Biochemist: The target is a bacterial SnoaL-like domain-containing protein.

Target sequence: MTLHLPEPVTAYFQADKADSETVARCFTDDAVVKDEGHAYHGRVAIKKWKEETSAKYVYTCEPLKCESQDGKVVVTCRLDGNFPGSPADLRFFFELTGEQIASLEIIP

Starting minibinder: MSEAEELALLERRAEEALAKLDSGEAEEYFYRFYDAVAGVKGDDPYAFFAGILAAELEMMRFDREALREKLRNFLKFVRRERAAQ

Backbone model:
């Protein structure tokens, strides 16, 4: 059975394989990404966040499961690459607004 | 501390934690490694993933087999980074 993801979430993971600009366009204008004690507000900061994480590391990100929690879409992803602690399973908490992402929080 | 010195400290603390994992000193050496990981700072790319690693270590601290695998994988990473310097 194929893992089913909402279209905005599928688009995010496809964009993650492409480039940081495409990732940023998955988000609303005022969206926020929270990743390990850092918050990135708006598309410009989100693009920079993706550029910075991509600059040193080559990694794959594989969705393992998807569930709903408190109105959020929670995707457990396996990240595997050349970073301290790899491989790591992380939870991506998406808040969706229409066809775009309003917020994303990434925690173990 | 320089990046090279930081990587050397992290390697040493990971080696010690792995070596003591099946002993009565396991908790002490786990926290010595954990403290080194949690102390990585700045705008270093390692700081980003070190924070993730620290959170994972807290979640698995009572799971000896998970810790063993994580420590072995971390040693592979840090040795590769040091060899590339």
């Amino acid at each position: 059975m194929t893992l089913h993801l909402p279209e905005p979430v599928t688009a995010y993971f496809q964009a993650d394989k492409a480039d940081s600009e495409t990732v940023a366009r998955c988000f609303t204008d005022d969206a926020v990404v929270k990743d390990e004690g850092h918050a990135y507000h708006g598309r410009v900061a989100i693009k920079k966040w993706k550029e910075e994480t991509s600059a040193k590391y080559v990694y794959t990100c594989e969705p393992l499961k998807c569930e709903s929690q408190d109105g959020k879409v929670v995707v457990t992803c396996r990240l595997d690459g050349n970073f301290p602690g790899s491989p790591a399973d992380l939870r991506f908490f998406f808040e969706l607004t229409g066809e775009q992402i309003a917020s994303l929080e990434i925690i173990p | 501390m320089s990046e090279a010195e930081e990587l050397a400290l992290l390697e040493r603390r990971a080696e010690e934690a792995l070596a003591k994992l099946d002993s009565g000193e396991a908790e002490e050496y786990f926290y010595r490694f954990y403290d080194a990981v949690a102390g990585v700072k700045g705008d270093d790319p390692y700081a980003f993933f070190a924070g993730i690693l620290a959170a994972e270590l807290e979640m698995m601290r009572f799971d000896r087999e998970a810790l063993r695998e994580k420590l072995r994988n971390f040693l592979k990473f840090v040795r590769r980074e040091r060899a590339a310097q």

Structural biologist: All structures and effects here are computed, judged at the interface of predicted complexes rather than measured.

Biochemist: The first trial puts Y46A and M59Y into the binder's helix 3. What happens?

Structural biologist: The starting design has no reliable pose, so the old residues have no contacts to describe. Computed binding goes up, and this variant becomes the template, the best design so far, on which further mutations are made. A46 grazes target K56, Y57 and P84, while the new tyrosine rests on target P108. This trial alone cannot say which mutation helps.

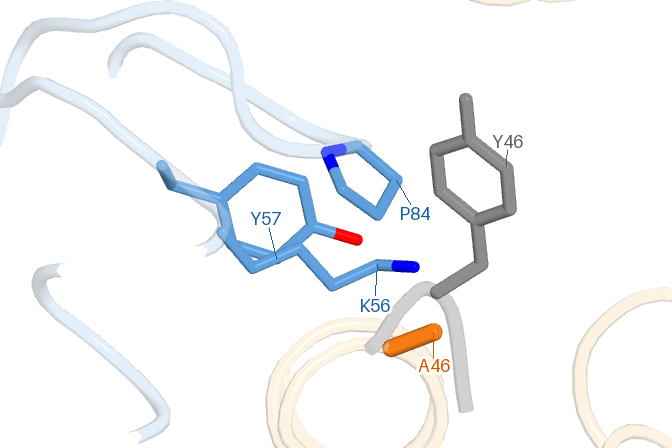
Y46A near target K56, Y57 and P84, with the old side chain gray, the new one orange and target residues blue. In every panel, a dashed line is a polar contact in that particular model; only those that persist from model to model count as bonds in the text.

Biochemist: What about F77M, in helix 4?

Structural biologist: F77 lies against target N82, F83 and P84. The predicted effect is strongly negative, and the binder can no longer be placed with confidence. A flexible methionine probably cannot replace the broad, rigid ring against this loop. F77 stays.

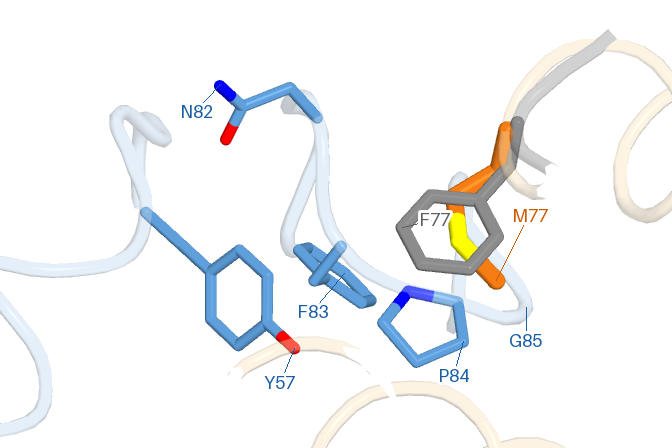
F77M overlaid on the template's pose, beside target N82, F83 and P84.

Biochemist: And E56F, in helix 3?

Structural biologist: Binder E56 touches target P108. Computed binding goes down sharply, leaving no dependable pose. The site may be too cramped for a ring, or may favor a charged group that can face water. The template keeps E56.

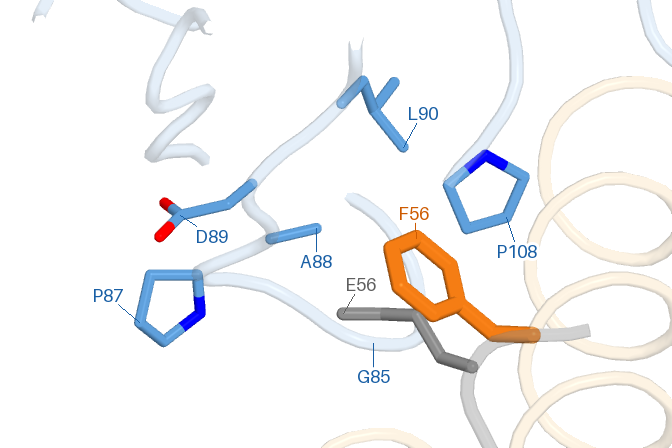
E56F with target A88, L90 and P108.

Biochemist: How does A46F fare?

Structural biologist: A46 only brushes target K56, Y57 and P84. The predicted effect is negative, so alanine remains. The binding arrangement becomes uncertain, which suggests that this template does not readily accommodate a ring there.

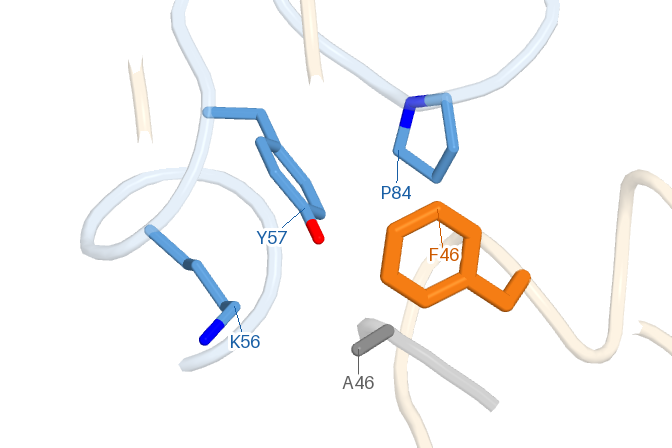
A46F overlaid on the template's pose, near target K56, Y57 and P84.

Biochemist: The next trial combines F49V and A55Y, both in helix 3. What do they do?

Structural biologist: Binder F49 nestles among target Y57, Y59, F83 and P84, and A55 meets target E36 and P108. Computed binding goes far down, with no reliable pose, and neither mutation is kept. Valine may underfill the aromatic patch, or tyrosine may crowd a close approach, but the two effects cannot be separated.

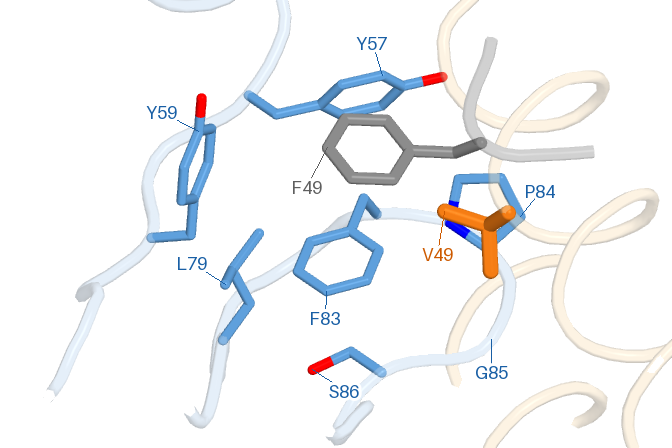
F49V overlaid on the template's pose, among target Y57, Y59, F83 and P84.

Biochemist: What does L53M do?

Structural biologist: L53, in helix 3, sits against target G85. The effect is predicted to be negative, and no convincing complex forms. Glycine leaves its backbone open to close packing, and leucine's shape may fit that surface better than methionine's. The template is unchanged.

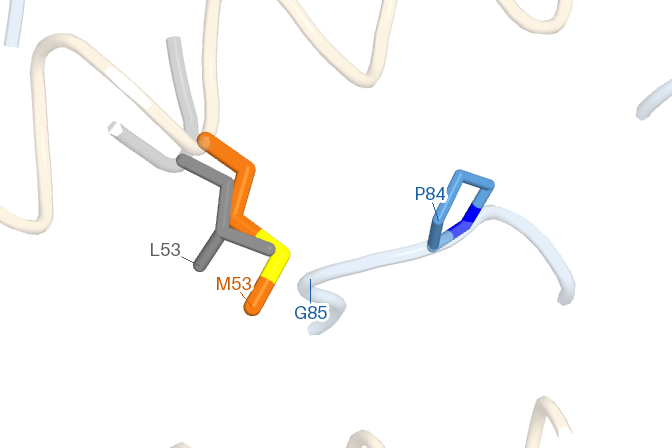
L53M beside target P84 and G85.

Biochemist: And L53I together with R80M?

Structural biologist: L53 covers target G85, while R80, in helix 4, just reaches target N82. This pair has a large negative predicted effect and no trustworthy pose, so it is dropped. That again fits a preference for leucine's shape, although losing the arginine could also be responsible.

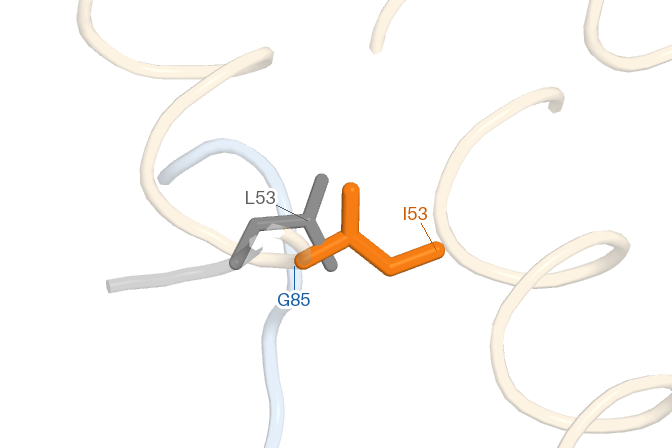
L53I overlaid on the template's pose, next to target G85.

Biochemist: Y59M restores the binder's original methionine. What follows?

Structural biologist: The binder's tyrosine leans on target P108. With methionine, computed binding goes up, giving a new template. M59 touches the same proline, so the contacts do not explain the gain. This design differs from the start only by Y46A, so that mutation is favorable by itself in the starting sequence.

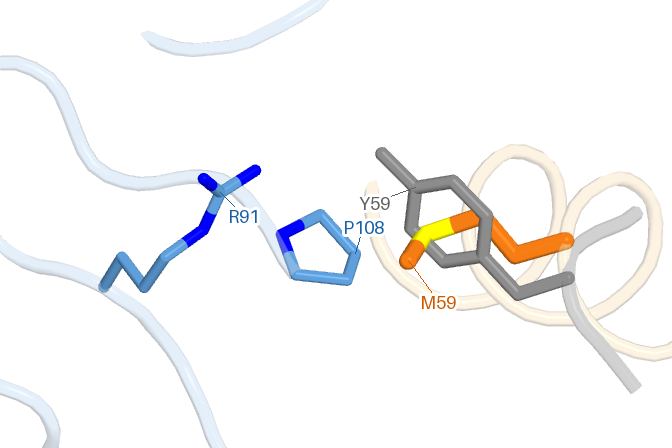
Y59M with target R91 and P108.

Biochemist: What about P45T in helix 3 with K70I in helix 4?

Structural biologist: P45 fits against target E52, T53, K56 and Y57. K70 hydrogen bonds to the backbone of target G85 and P87 and lies against G85. Computed binding goes down steeply, and the template stands. The variant has no settled pose. Isoleucine's side chain cannot make those hydrogen bonds, and threonine lacks proline's rigid ring, so either loss could matter.

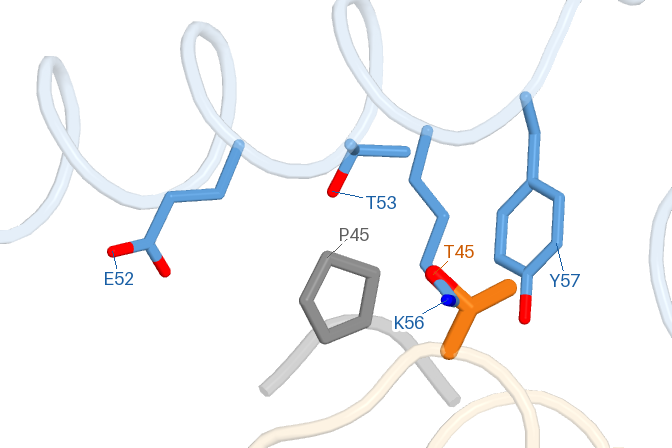
P45T overlaid on the template's pose, by target E52, T53, K56 and Y57.

Biochemist: How does A50M turn out?

Structural biologist: A50, in helix 3, makes no consistent contact with the target. The predicted effect is positive, and the mutation joins the template. M50 reaches target P84, probably adding nonpolar packing around a proline already touched by binder F49 and F77.

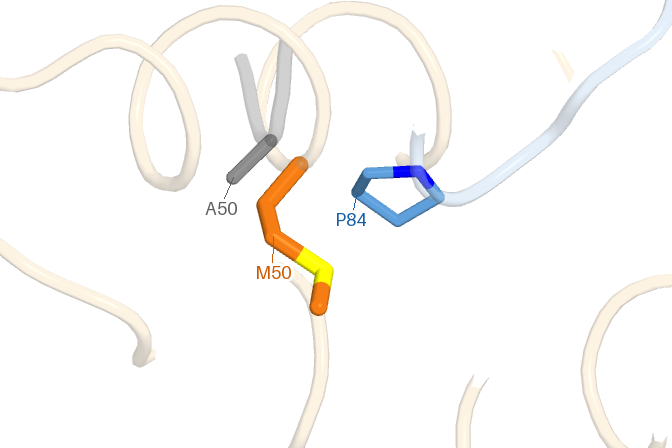
A50M beside target P84.

Biochemist: And M50I at the same position?

Structural biologist: That replaces the methionine resting on target P84. Computed binding goes down a long way and the pose becomes unreliable, so M50 stays. Lost reach is unlikely to be the whole reason, since alanine allows a defined pose. Isoleucine branches next to the backbone, where its bulk may disturb the helix or its neighbors.

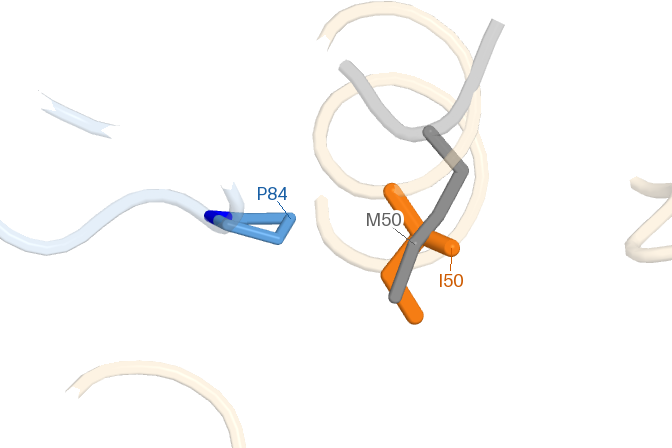
M50I overlaid on the template's pose, beside target P84.

Biochemist: A46Y brings back the starting tyrosine. What is the result?

Structural biologist: A46 still makes only glancing contact with target K56, Y57 and P84. The predicted effect is positive, and Y46 is carried forward. Its ring settles against target P84. Yet alanine outranks both tyrosine and phenylalanine in the earlier designs, all of which have A50. M50 may therefore help seat the ring, making the preference at one position depend on its neighbor a helical turn away.

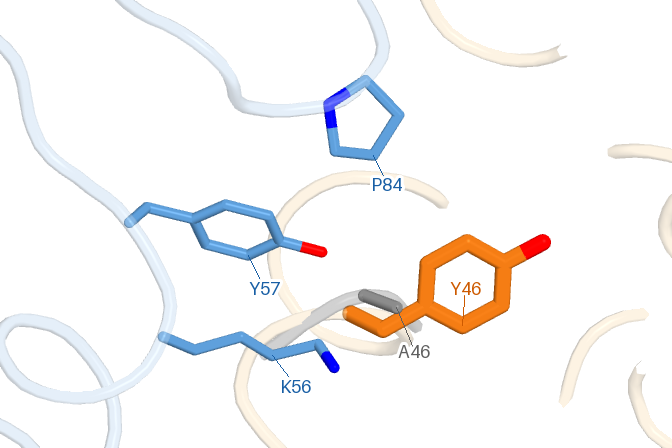
A46Y near target K56, Y57 and P84.

Biochemist: What happens with N73K, in helix 4?

Structural biologist: N73 lightly touches target S86 and P87. Computed binding goes down, and the template retains asparagine. The lysine does pack against target P87, but binder F49 loses its contact with target Y59. The longer side chain may shift the binder, trading aromatic packing for a less useful contact.

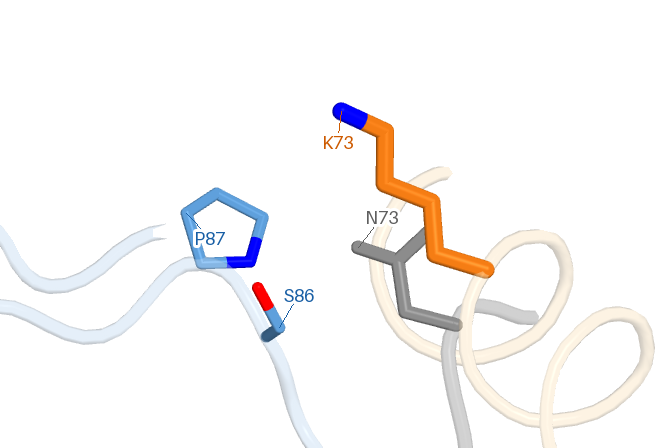
N73K with target S86 and P87.

Biochemist: What about F48R and I52T together, in helix 3?

Structural biologist: F48 lies against target D35, and I52 against target L90 and P108. Computed binding goes up, and both mutations enter the template. R48 forms a salt bridge with target D35, hydrogen bonds to target Y40 and T53, and packs along target D35, E36 and H38. Binder T52 keeps the P108 contact and hydrogen bonds to target E36 through both backbone and side chain. Polar partners probably suit this acidic patch better than hydrophobic ones, though the credit belongs to the pair.

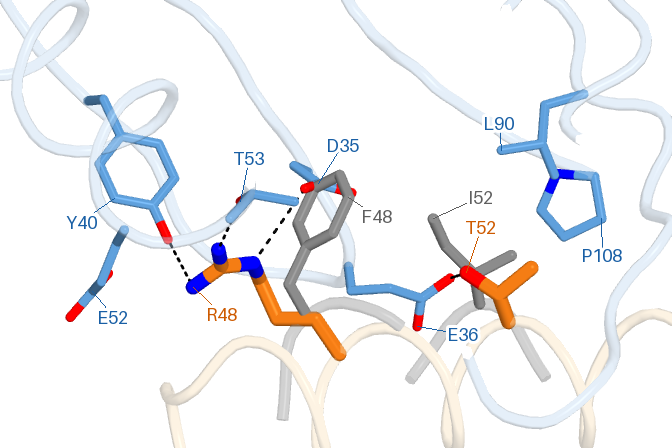
F48R and I52T among target D35, E36, Y40, T53, L90 and P108.

Biochemist: How does K70E compare?

Structural biologist: K70 donates hydrogen bonds to the backbone of target G85 and P87. The predicted effect is negative and large, with no credible pose, so lysine stays. Glutamate cannot donate to backbone carbonyls and probably repels them. This single mutation also makes K70I a plausible contributor to the earlier loss with P45T.

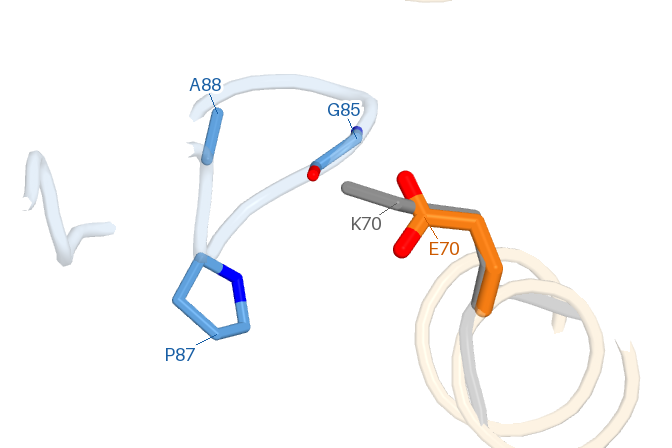
K70E overlaid on the template's pose, near target G85, P87 and A88.

Biochemist: And T52L?

Structural biologist: Binder T52 hydrogen bonds to target E36 and touches target P108. Computed binding is essentially unchanged, and the template keeps threonine. Leucine preserves the backbone hydrogen bond and packs against both residues, but the side-chain hydrogen bond goes, as does the contact between binder E56 and target A88. The extra packing may offset those losses, so threonine's hydroxyl appears replaceable.

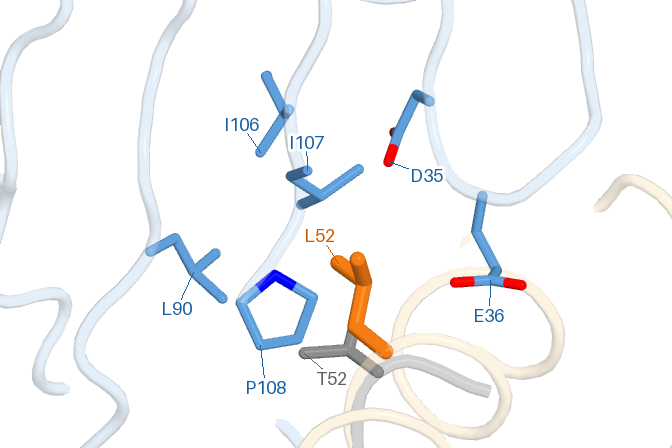
T52L with target E36, L90 and P108.

Biochemist: Which design comes out best overall?

Structural biologist: It is this one: MSEAEELALLERRAEEALAKLDSGEAEEYFYRFYDAVAGVKGDDPYARFMGTLAAELEMMRFDREALREKLRNFLKFVRRERAAQ

It differs from the start by F48R, A50M and I52T, since binder positions 46 and 59 return to their original residues. Its computed binding is far better than the start's, and its interface is predicted with confidence.

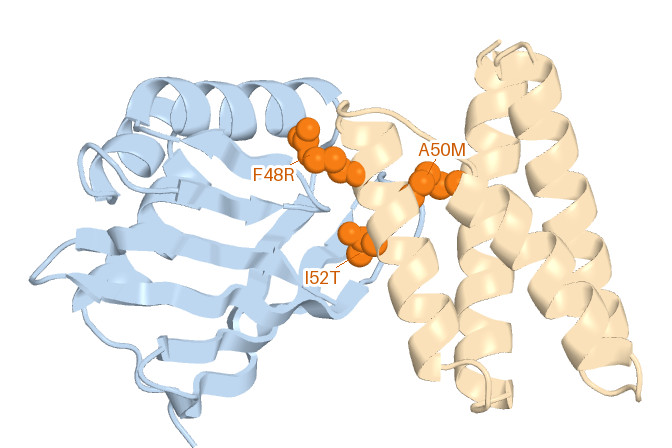
The final complex, with the target pale blue, the binder pale orange and the side chains that differ from the start as orange spheres.

Biochemist: So what does this target want from a binder?

Structural biologist: The predictions favor a nonpolar cradle around target P84, built from binder Y46, F49 and M50 in helix 3 and F74 and F77 in helix 4. F49 also reaches the target's aromatic Y57, Y59 and F83, and Y46 is favored with M50 present. Further along that target loop, they favor leucine at binder position 53 against G85, and lysine at 70 to bond with the backbone.

At the target's acidic D35 and E36, they favor arginine at binder position 48, with threonine or leucine at 52. Binder P45 fits against the target's helix, while A55, E56 and M59 surround target P108.

They disfavor aromatic rings at binder positions 56 and 59, removing the ring at 77, a negative charge at 70 and lysine at 73. Shrinking F49 or enlarging A55 also looks risky, though those mutations appear only together. Even mild-looking swaps such as M50I and L53M lower computed binding, so hydrophobic side chains seem to need the shape that fits their site.